Nanobody design against an archaeal MJ1316 domain

An arginine on a helical stretch, its long, positively charged side chain next in sequence to a tryptophan, is the landmark of this site. Nearby strands contribute acidic and hydrophobic residues. The target is the MJ1316 RNA cyclic group end recognition domain-containing protein from a Thermoproteota archaeon, and the sequence used may be a single domain of it. The binder is a 125-residue nanobody.

Target sequence: MARRKTASDVLNMLRWSGRDWRRYTVVLADRSSPSGESMLPLSEVEGVDKSYLYTRGGAIPMHRVLRILDSRGRVIWDKESPWVKPQEIIG

Starting nanobody: QVQLVESGGGSVQAGGSLRLSCAASGRTFDTDGMAWFRQAPGKERENVAVIYWGDGRTYYAESVKGRFTISRDNAKNTVYLQMNSLKPEDTAVYYCAAANAYFFRVLRESEVDYWGQGTQVTVSS

The two are predicted to dock like this:
Amino acid sequence: MARRKTASDVLNMLRWSGRDWRRYTVVLADRSSPSGESMLPLSEVEGVDKSYLYTRGGAIPMHRVLRILDSRGRVIWDKESPWVKPQEIIG
Amino acid sequence: QVQLVESGGGSVQAGGSLRLSCAASGRTFDTDGMAWFRQAPGKERENVAVIYWGDGRTYYAESVKGRFTISRDNAKNTVYLQMNSLKPEDTAVYYCAAANAYFFRVLRESEVDYWGQGTQVTVSS
Repeated sequence: MARRKTASDVLNMLRWSGRDWRRYTVVLADRSSPSGESMLPLSEVEGVDKSYLYTRGGAIPMHRVLRILDSRGRVIWDKESPWVKPQEIIG
Repeated sequence: QVQLVESGGGSVQAGGSLRLSCAASGRTFDTDGMAWFRQAPGKERENVAVIYWGDGRTYYAESVKGRFTISRDNAKNTVYLQMNSLKPEDTAVYYCAAANAYFFRVLRESEVDYWGQGTQVTVSS
């Protein structure tokens, strides 16, 4: 059975893997957007902790992260399907 | 709930070296950042270096790159700042600091969660 991962877990694995963090994107819940979602490139993220993503525009609660996308737009983590095999996190 | 104690400050001639130490006590130290800030007379306090306990990654202010080195000893919960090729402009009160969040750059003052008392460094020409 695949190990369950949070958005914070996957973001930390990306951070510590040596991969280029700036090439990834998070999809955020955003009620002000027509689609209900917005995109945040990780190049705009200045810091993280377990609860927040920190940007120049302020702190974004981690629970707003719906998906994490790689540089090709492929979903590598989804809040509704949070299981990720350890060896399947790719750059 | 984190206590930070600096030592190693003092006076030195330009071109000299000093090593500052900061002992941390309190919480378990795995994911938090430790930093050195400085405040020169009449200036804002600035982060000169930060190191993270978990991965050992470091960031430096441009003004100190190549001259200052931040390092850690996890067994002692201690962070060091080795300051080489000191200049009169490095004269300041140096503060140890700790932050709960990880940043991909030097810290801003507002991002610090705990401060030490400060130690004076004076570089005479």

Every structure here, like every gain, loss or tie, is a computational estimate and not a measurement. Residues are numbered sequentially along each chain, without an antibody numbering scheme. All mutations are in the binder, and each round is built on and compared with the reference, the best design up to that point. The starting nanobody, which the model cannot place reliably on the target, is the first reference.

Round 1. Given N100K in CDR3, the variant is expected to surpass the reference in binding the target. The nanobody now has a defined placement, in which K100 just grazes target D49. A positive side chain plausibly suits the neighbourhood of that carboxylate better than a neutral amide, but so faint a contact does not fully explain the gain. N100K is carried forward.

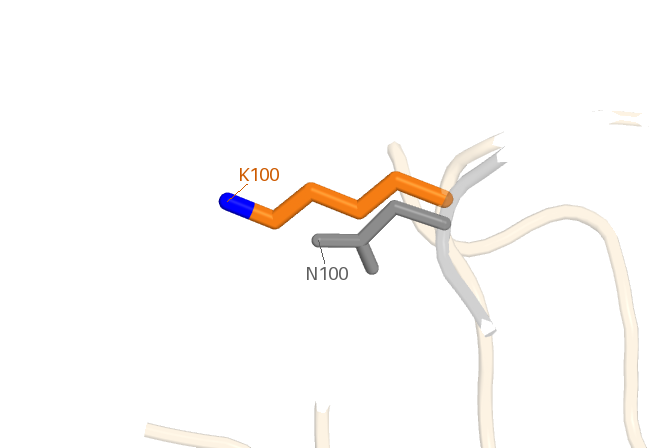
Close-up of N100K, with no target residue near enough to draw; in the close-ups the old side chain is gray, the new one orange and target residues blue. Throughout, dashed lines are the polar contacts of just the one model drawn; the discussion ignores those that don't recur across predictions.

Round 2. D32Y in CDR1 with K100F, A101L and R105V in CDR3: likely a far poorer binder than the reference. In the reference, D32 forms a salt bridge with target R15 and R105 forms one with target E46, while A101 rests against target D49 and Y54 and K100 skims target D49. The variant has no dependable placement. It trades three charged side chains for hydrophobic or aromatic ones and enlarges an alanine that already meets the target. Any of these could hurt, and the set is dropped without showing which does.

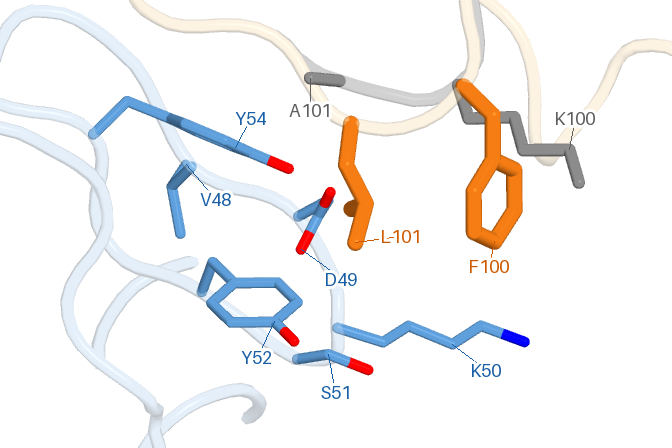
A101L and K100F, overlaid on the reference pose, with target V48, D49, K50, S51, Y52 and Y54.

Round 3. The predicted binding outcome for R57K in CDR2, compared with the reference, is a wash. R57 only brushes target R15, and K57 makes no lasting contact, as fits a peripheral position where one basic residue can replace another. The salt bridge from binder D55 to target R15 also disappears in this model, at no evident cost. The reference keeps R57.

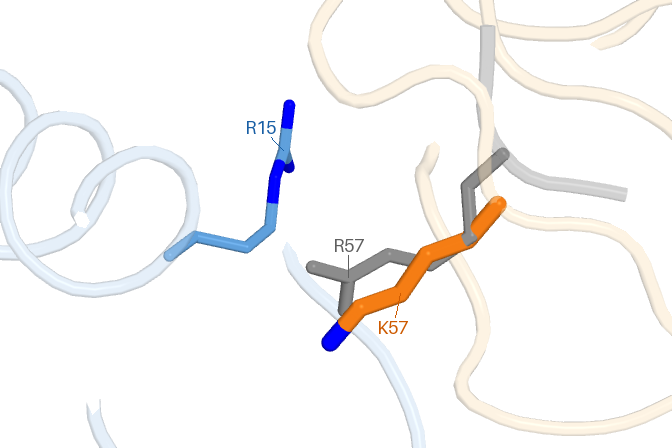
R57K shown with target R15.

Round 4. For Y102W in CDR3, the model expects binding to rise. Y102 lies against target R15 and makes a backbone-to-backbone hydrogen bond with target V48. W102 preserves both, adds a hydrogen bond to target N12, and presses against target W21 and V48. The larger indole appears to fill the space between helix and strand more completely, offering a broad face to the arginine and hydrophobic surface to the tryptophan and valine. Y102W joins the reference.

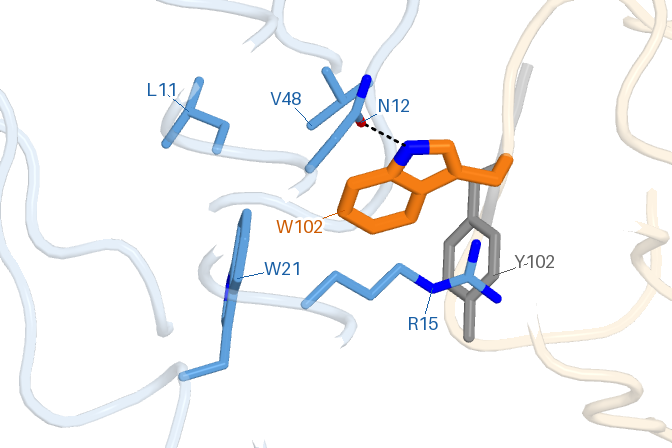
Y102W among target L11, N12, R15, W21 and V48.

Round 5. Against the target, W102Q is predicted to make for a much worse binder. With the tryptophan gone, along with its hold on target N12, R15, W21 and V48, the model no longer settles on a binding position. Glutamine can donate a hydrogen bond, but it is flexible and has little nonpolar surface, which suggests that this spot needs the bulk of a ring. W102 stays.

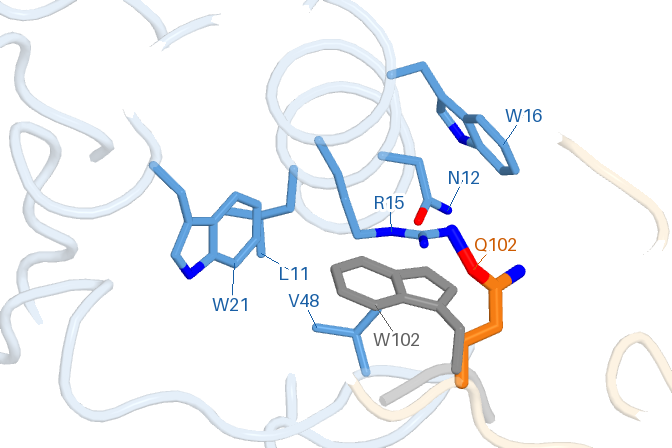
W102Q with target L11, N12, R15, W16, W21 and V48.

Round 6. Given F104L in CDR3, the variant is expected to fall short of the reference. F104 lies against target W21 and E46 and hydrogen bonds to the latter, backbone to backbone. L104 retains that bond, but its side chain meets target R15 instead. In this setting the smaller, aliphatic residue no longer reaches target W21, and that lost hydrophobic contact may account for the drop. The reference keeps F104.

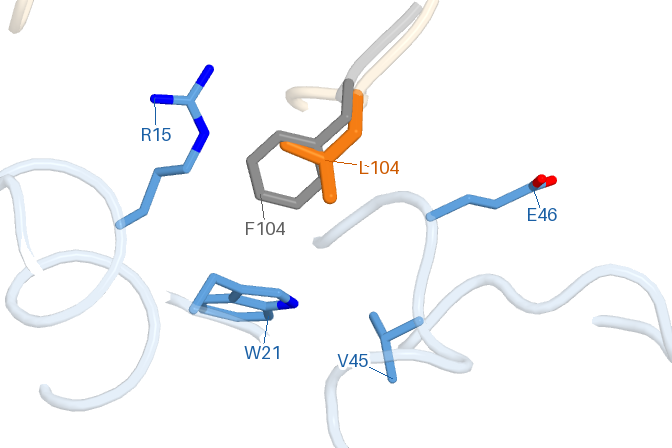
F104L beside target R15, W21, V45 and E46.

Round 7. Y52R in CDR2: likely a far poorer binder than the reference. Binder Y52 leans on target R15, whereas the variant cannot be placed with any certainty. An aromatic ring is a good neighbour for a guanidinium group, and replacing it with a second positive charge probably turns an attraction into a repulsion. The tyrosine is retained.

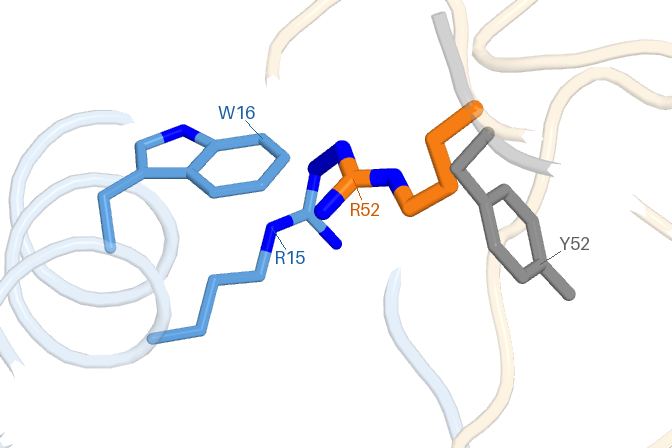
Y52R with target R15 and W16.

Round 8. The computed outcome for R108K in CDR3, set against the reference, is a tie in binding. R108 forms a salt bridge with target E46, while K108 holds no persistent contact. The bridge seems dispensable in this design, perhaps because binder R105 also pairs with that glutamate. With nothing gained, R108 remains.

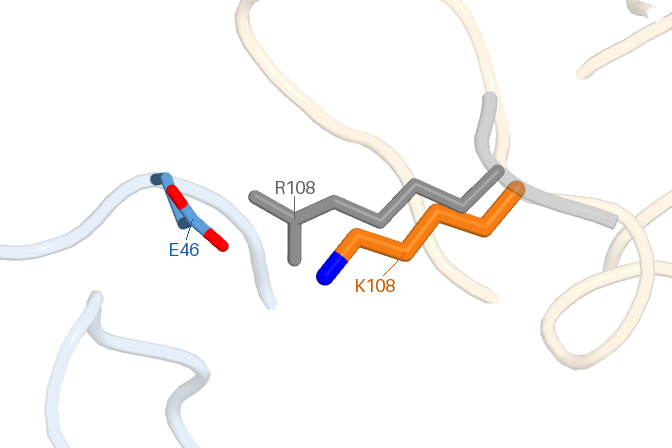
R108K shown with target E46.

Round 9. For D55N in CDR2, the model expects binding to fall sharply. D55 makes a salt bridge with target R15 and sits against target W16, and the asparagine variant has no reliable binding position. The two side chains are almost the same size, so the lost negative charge is the natural suspect. Since the bridge vanishes harmlessly in round 3, the aspartate may matter for the overall charge near target R15, or for the shape of its loop, more than for one fixed pairing. D55 is kept.

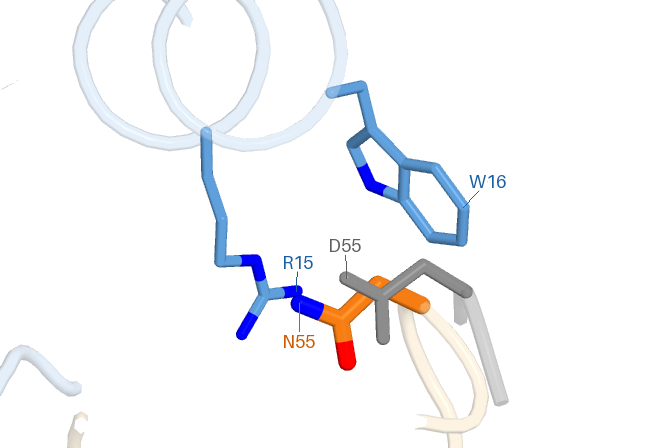
D55N next to target R15 and W16.

Round 10. Against the target, W102H is predicted to make for a much worse binder. H102 keeps the backbone hydrogen bond with target V48, still touches target R15 and adds a hydrogen bond to it, while binder F104 picks up contact with target G47. Gone are the hydrogen bond to target N12 and the packing against target W21 and V48. Taken with tyrosine and glutamine, this suggests that the position rewards a large, mostly hydrophobic ring, for which a small polar one is no substitute. W102 stays.

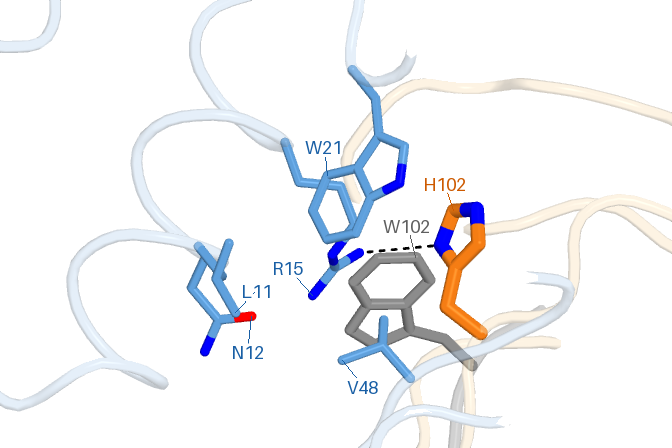
W102H among target L11, N12, R15, W21 and V48.

Round 11. Given G54L and R57K in CDR2 with F104L and V106P in CDR3, the variant is expected to outperform the reference in binding. Binder G54 scarcely reaches target W16, whereas L54 settles against target N12 and R15. K57, like R57, only skims target R15, and position 106 has no stable contact as either valine or proline. L104 keeps the backbone bond to target E46, gives up packing against it, and this time meets both target R15 and W21. Binder R105 gains packing against target E46, and binder D32 loses its salt bridge with target R15.

Alone, R57K is neutral and F104L is a loss, so context evidently matters. The new surface from L54 could help, as could a CDR3 stiffened by proline, but neither is tested by itself. All four mutations are carried forward.

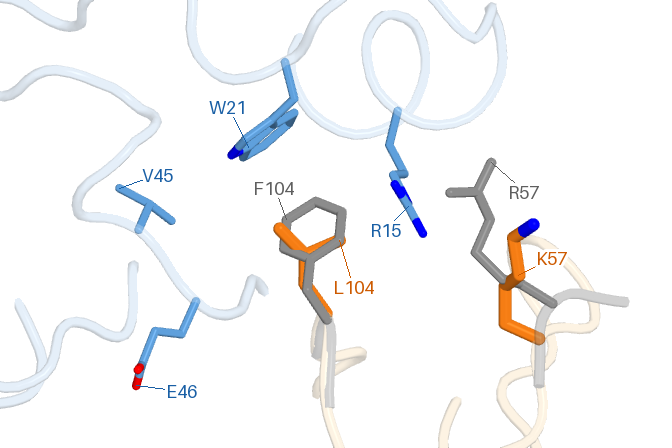
F104L and R57K with target R15, W21, V45 and E46.

Round 12. R108K in the updated binder: likely a poorer binder than the reference. As in round 8, lysine fails to keep the salt bridge to target E46, but here binder R105 also loses its packing against that residue. The two arginines may support each other in this version of CDR3, which would explain why a previously neutral swap now has a cost. R108 remains.

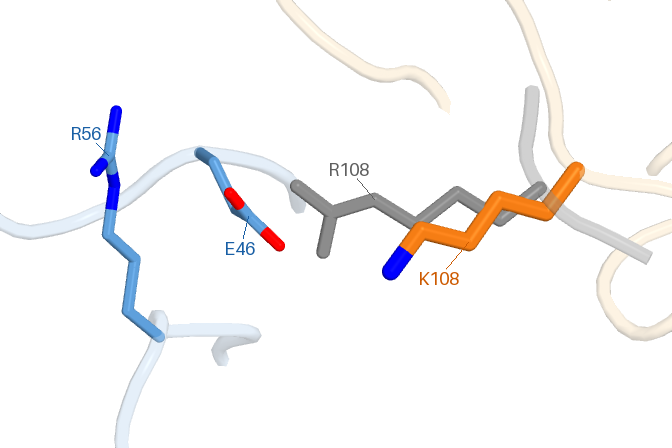
R108K with target E46 and R56.

Round 13. The predicted binding outcome for Y59R in CDR2 with L104I, R105P and R108M in CDR3, relative to the reference, is a heavy loss. The model finds no convincing placement. In the reference, Y59 has no regular contact, L104 meets target R15 and W21, and R105 and R108 both form salt bridges with target E46. The variant removes both of these positive charges and puts a beta-branched residue and a proline where the binder backbone bonds to the target strand. Lost charge and a distorted loop are both plausible causes, and none of the set is kept.

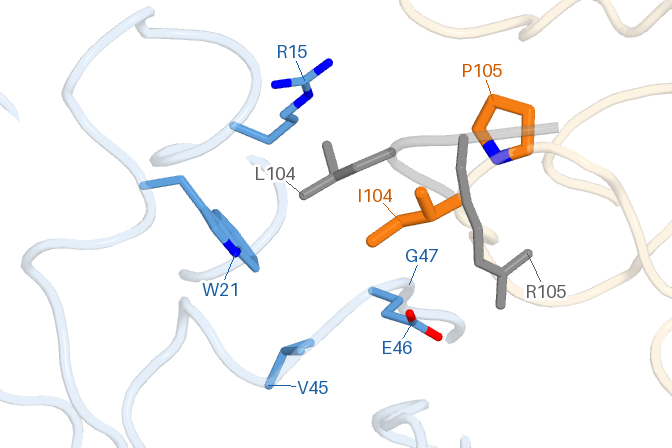
L104I and R105P, overlaid on the reference pose, with target R15, W21, V45, E46 and G47.

Round 14. For L54I and D55G in CDR2 with L104S and R105Y in CDR3, the model expects binding to fall steeply. No trustworthy arrangement of the complex emerges. The mutations remove the salt bridges from D55 to target R15 and from R105 to target E46, reshape the side chain lying on target N12 and R15, and leave a small polar serine in place of the leucine against target W21. Round 9 suggests that losing D55 could be enough, though the contributions cannot be separated here. The reference stands.

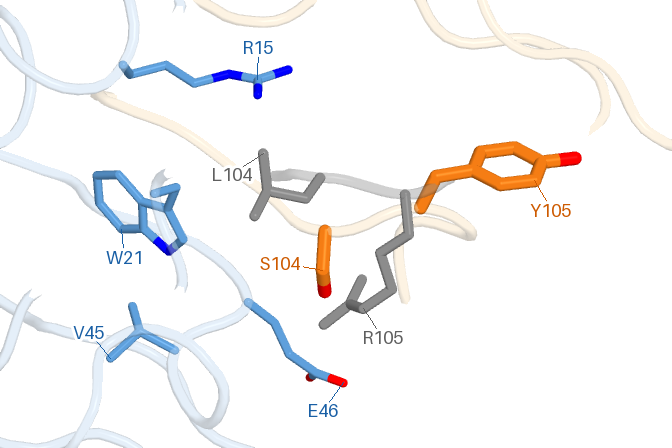
L104S and R105Y, overlaid on the reference pose, with target R15, W21, V45 and E46.

Round 15. Against the target, F29D in CDR1 is predicted to make for a better binder. Neither the phenylalanine nor the aspartate keeps up any contact with the target, so the contacts do not explain the gain. An indirect effect on loop shape or overall charge is possible. F29D is carried forward.

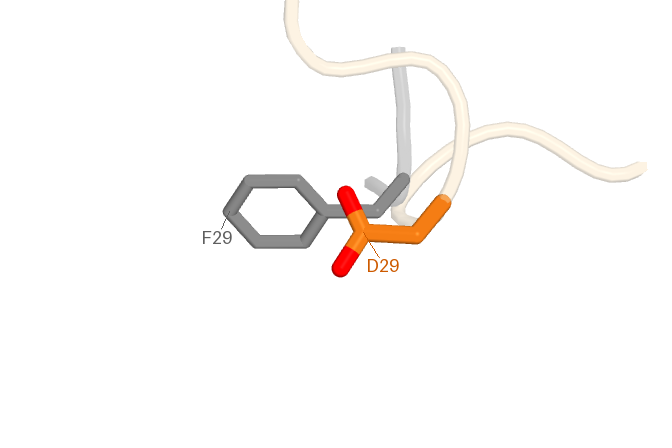
F29D, with no target residue near enough to draw.

Round 16. Given D55P, the variant is expected to fall far short of the reference in binding. The salt bridge to target R15 is no longer possible, and the nanobody's placement becomes uncertain. Proline removes the charge and also restricts the CDR2 backbone. Asparagine fares as badly without that restriction, so the missing carboxylate is the simplest shared explanation. D55 is kept.

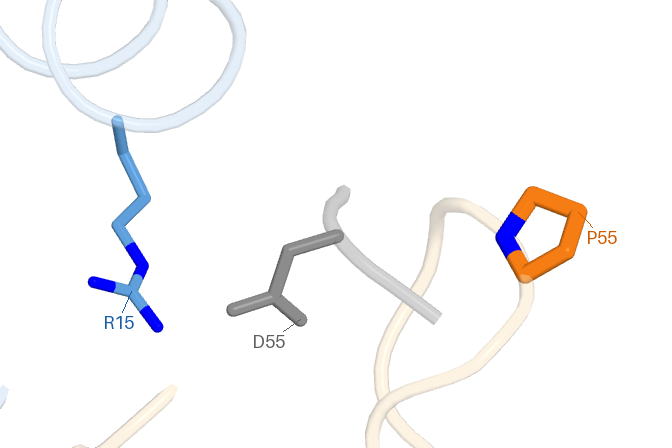
D55P, overlaid on the reference pose, with target R15.

Round 17. D30L in CDR1 with A101Q, F103Y and L104V in CDR3: likely a far poorer binder than the reference. In the reference, D30 forms a salt bridge with target K50, A101 sits against target D49 and Y54, F103 covers target E46, G47 and Y54, and L104 meets target R15 and W21. The variant cannot be positioned reliably. It loses a charge pair, adds polar bulk at 101 and 103, and shortens the side chain at 104. Crowding along the strand is one possibility, but no single mutation can be blamed, and all are discarded.

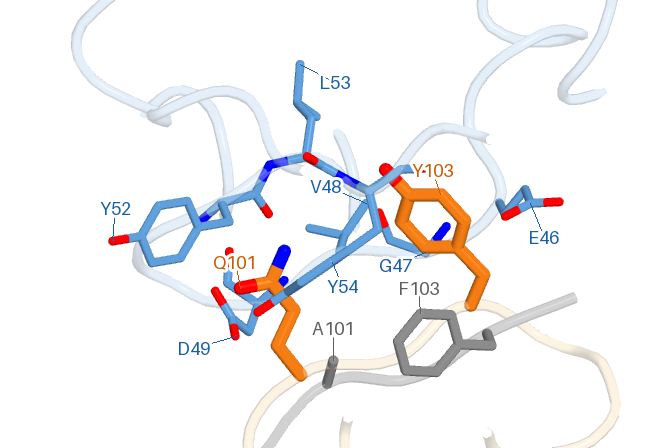
F103Y and A101Q, overlaid on the reference pose, with target E46, G47, V48, D49, Y52, L53 and Y54.

The best design overall is the one from round 15, carrying F29D, G54L, R57K, N100K, Y102W, F104L and V106P. It is predicted to bind far better than the starting nanobody, and its interface is modelled with confidence.

Final nanobody: QVQLVESGGGSVQAGGSLRLSCAASGRTDDTDGMAWFRQAPGKERENVAVIYWLDGKTYYAESVKGRFTISRDNAKNTVYLQMNSLKPEDTAVYYCAAAKAWFLRPLRESEVDYWGQGTQVTVSS

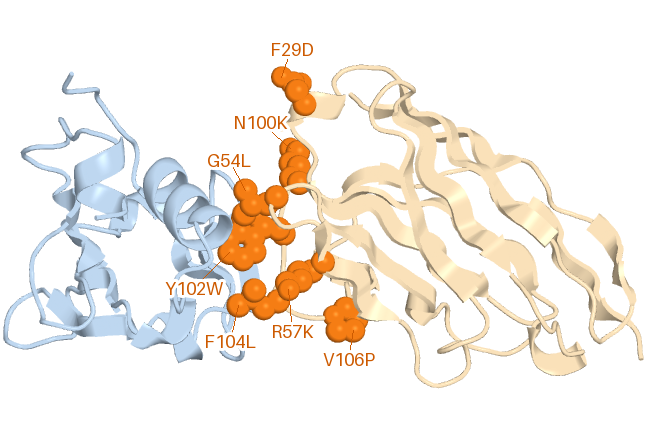
The whole final complex, with the target in pale blue, the binder in pale orange and side chains that differ from the start as orange spheres.

The predictions favor a binder that surrounds target R15 with hydrophobic surface and negative charge while running CDR3 along the neighbouring strand. The clearest preference is for tryptophan at binder 102, which reaches target N12, R15, W21 and V48. Tyrosine is predicted to be weaker there, and histidine and glutamine much weaker. In CDR2, single mutations support aspartate at 55 and tyrosine over arginine at 52, while leucine at 54 adds contact with target N12 and R15.

Along the strand, the favored designs keep backbone hydrogen bonds from binder 102 and 104 to target V48 and E46. Position 104 appears to need a hydrophobic side chain that reaches target W21, whether phenylalanine or, in a suitable context, leucine. Binder A101 and F103 cover target Y54 and the strand, R105 pairs with target E46, and D30 pairs with target K50, although these four are only ever changed in groups. K100 and D29 each bring a predicted gain with little or no direct contact. Arginine is the safer choice at 108, even though its salt bridge is not among the contacts of the final model.

The predictions argue against shrinking the ring at 102, neutralizing D55, putting a positive charge at binder 52, or stripping several charge pairs at once. They also caution against assuming that a mutation behaves the same in every design, since both F104L and R108K fare differently when other residues change.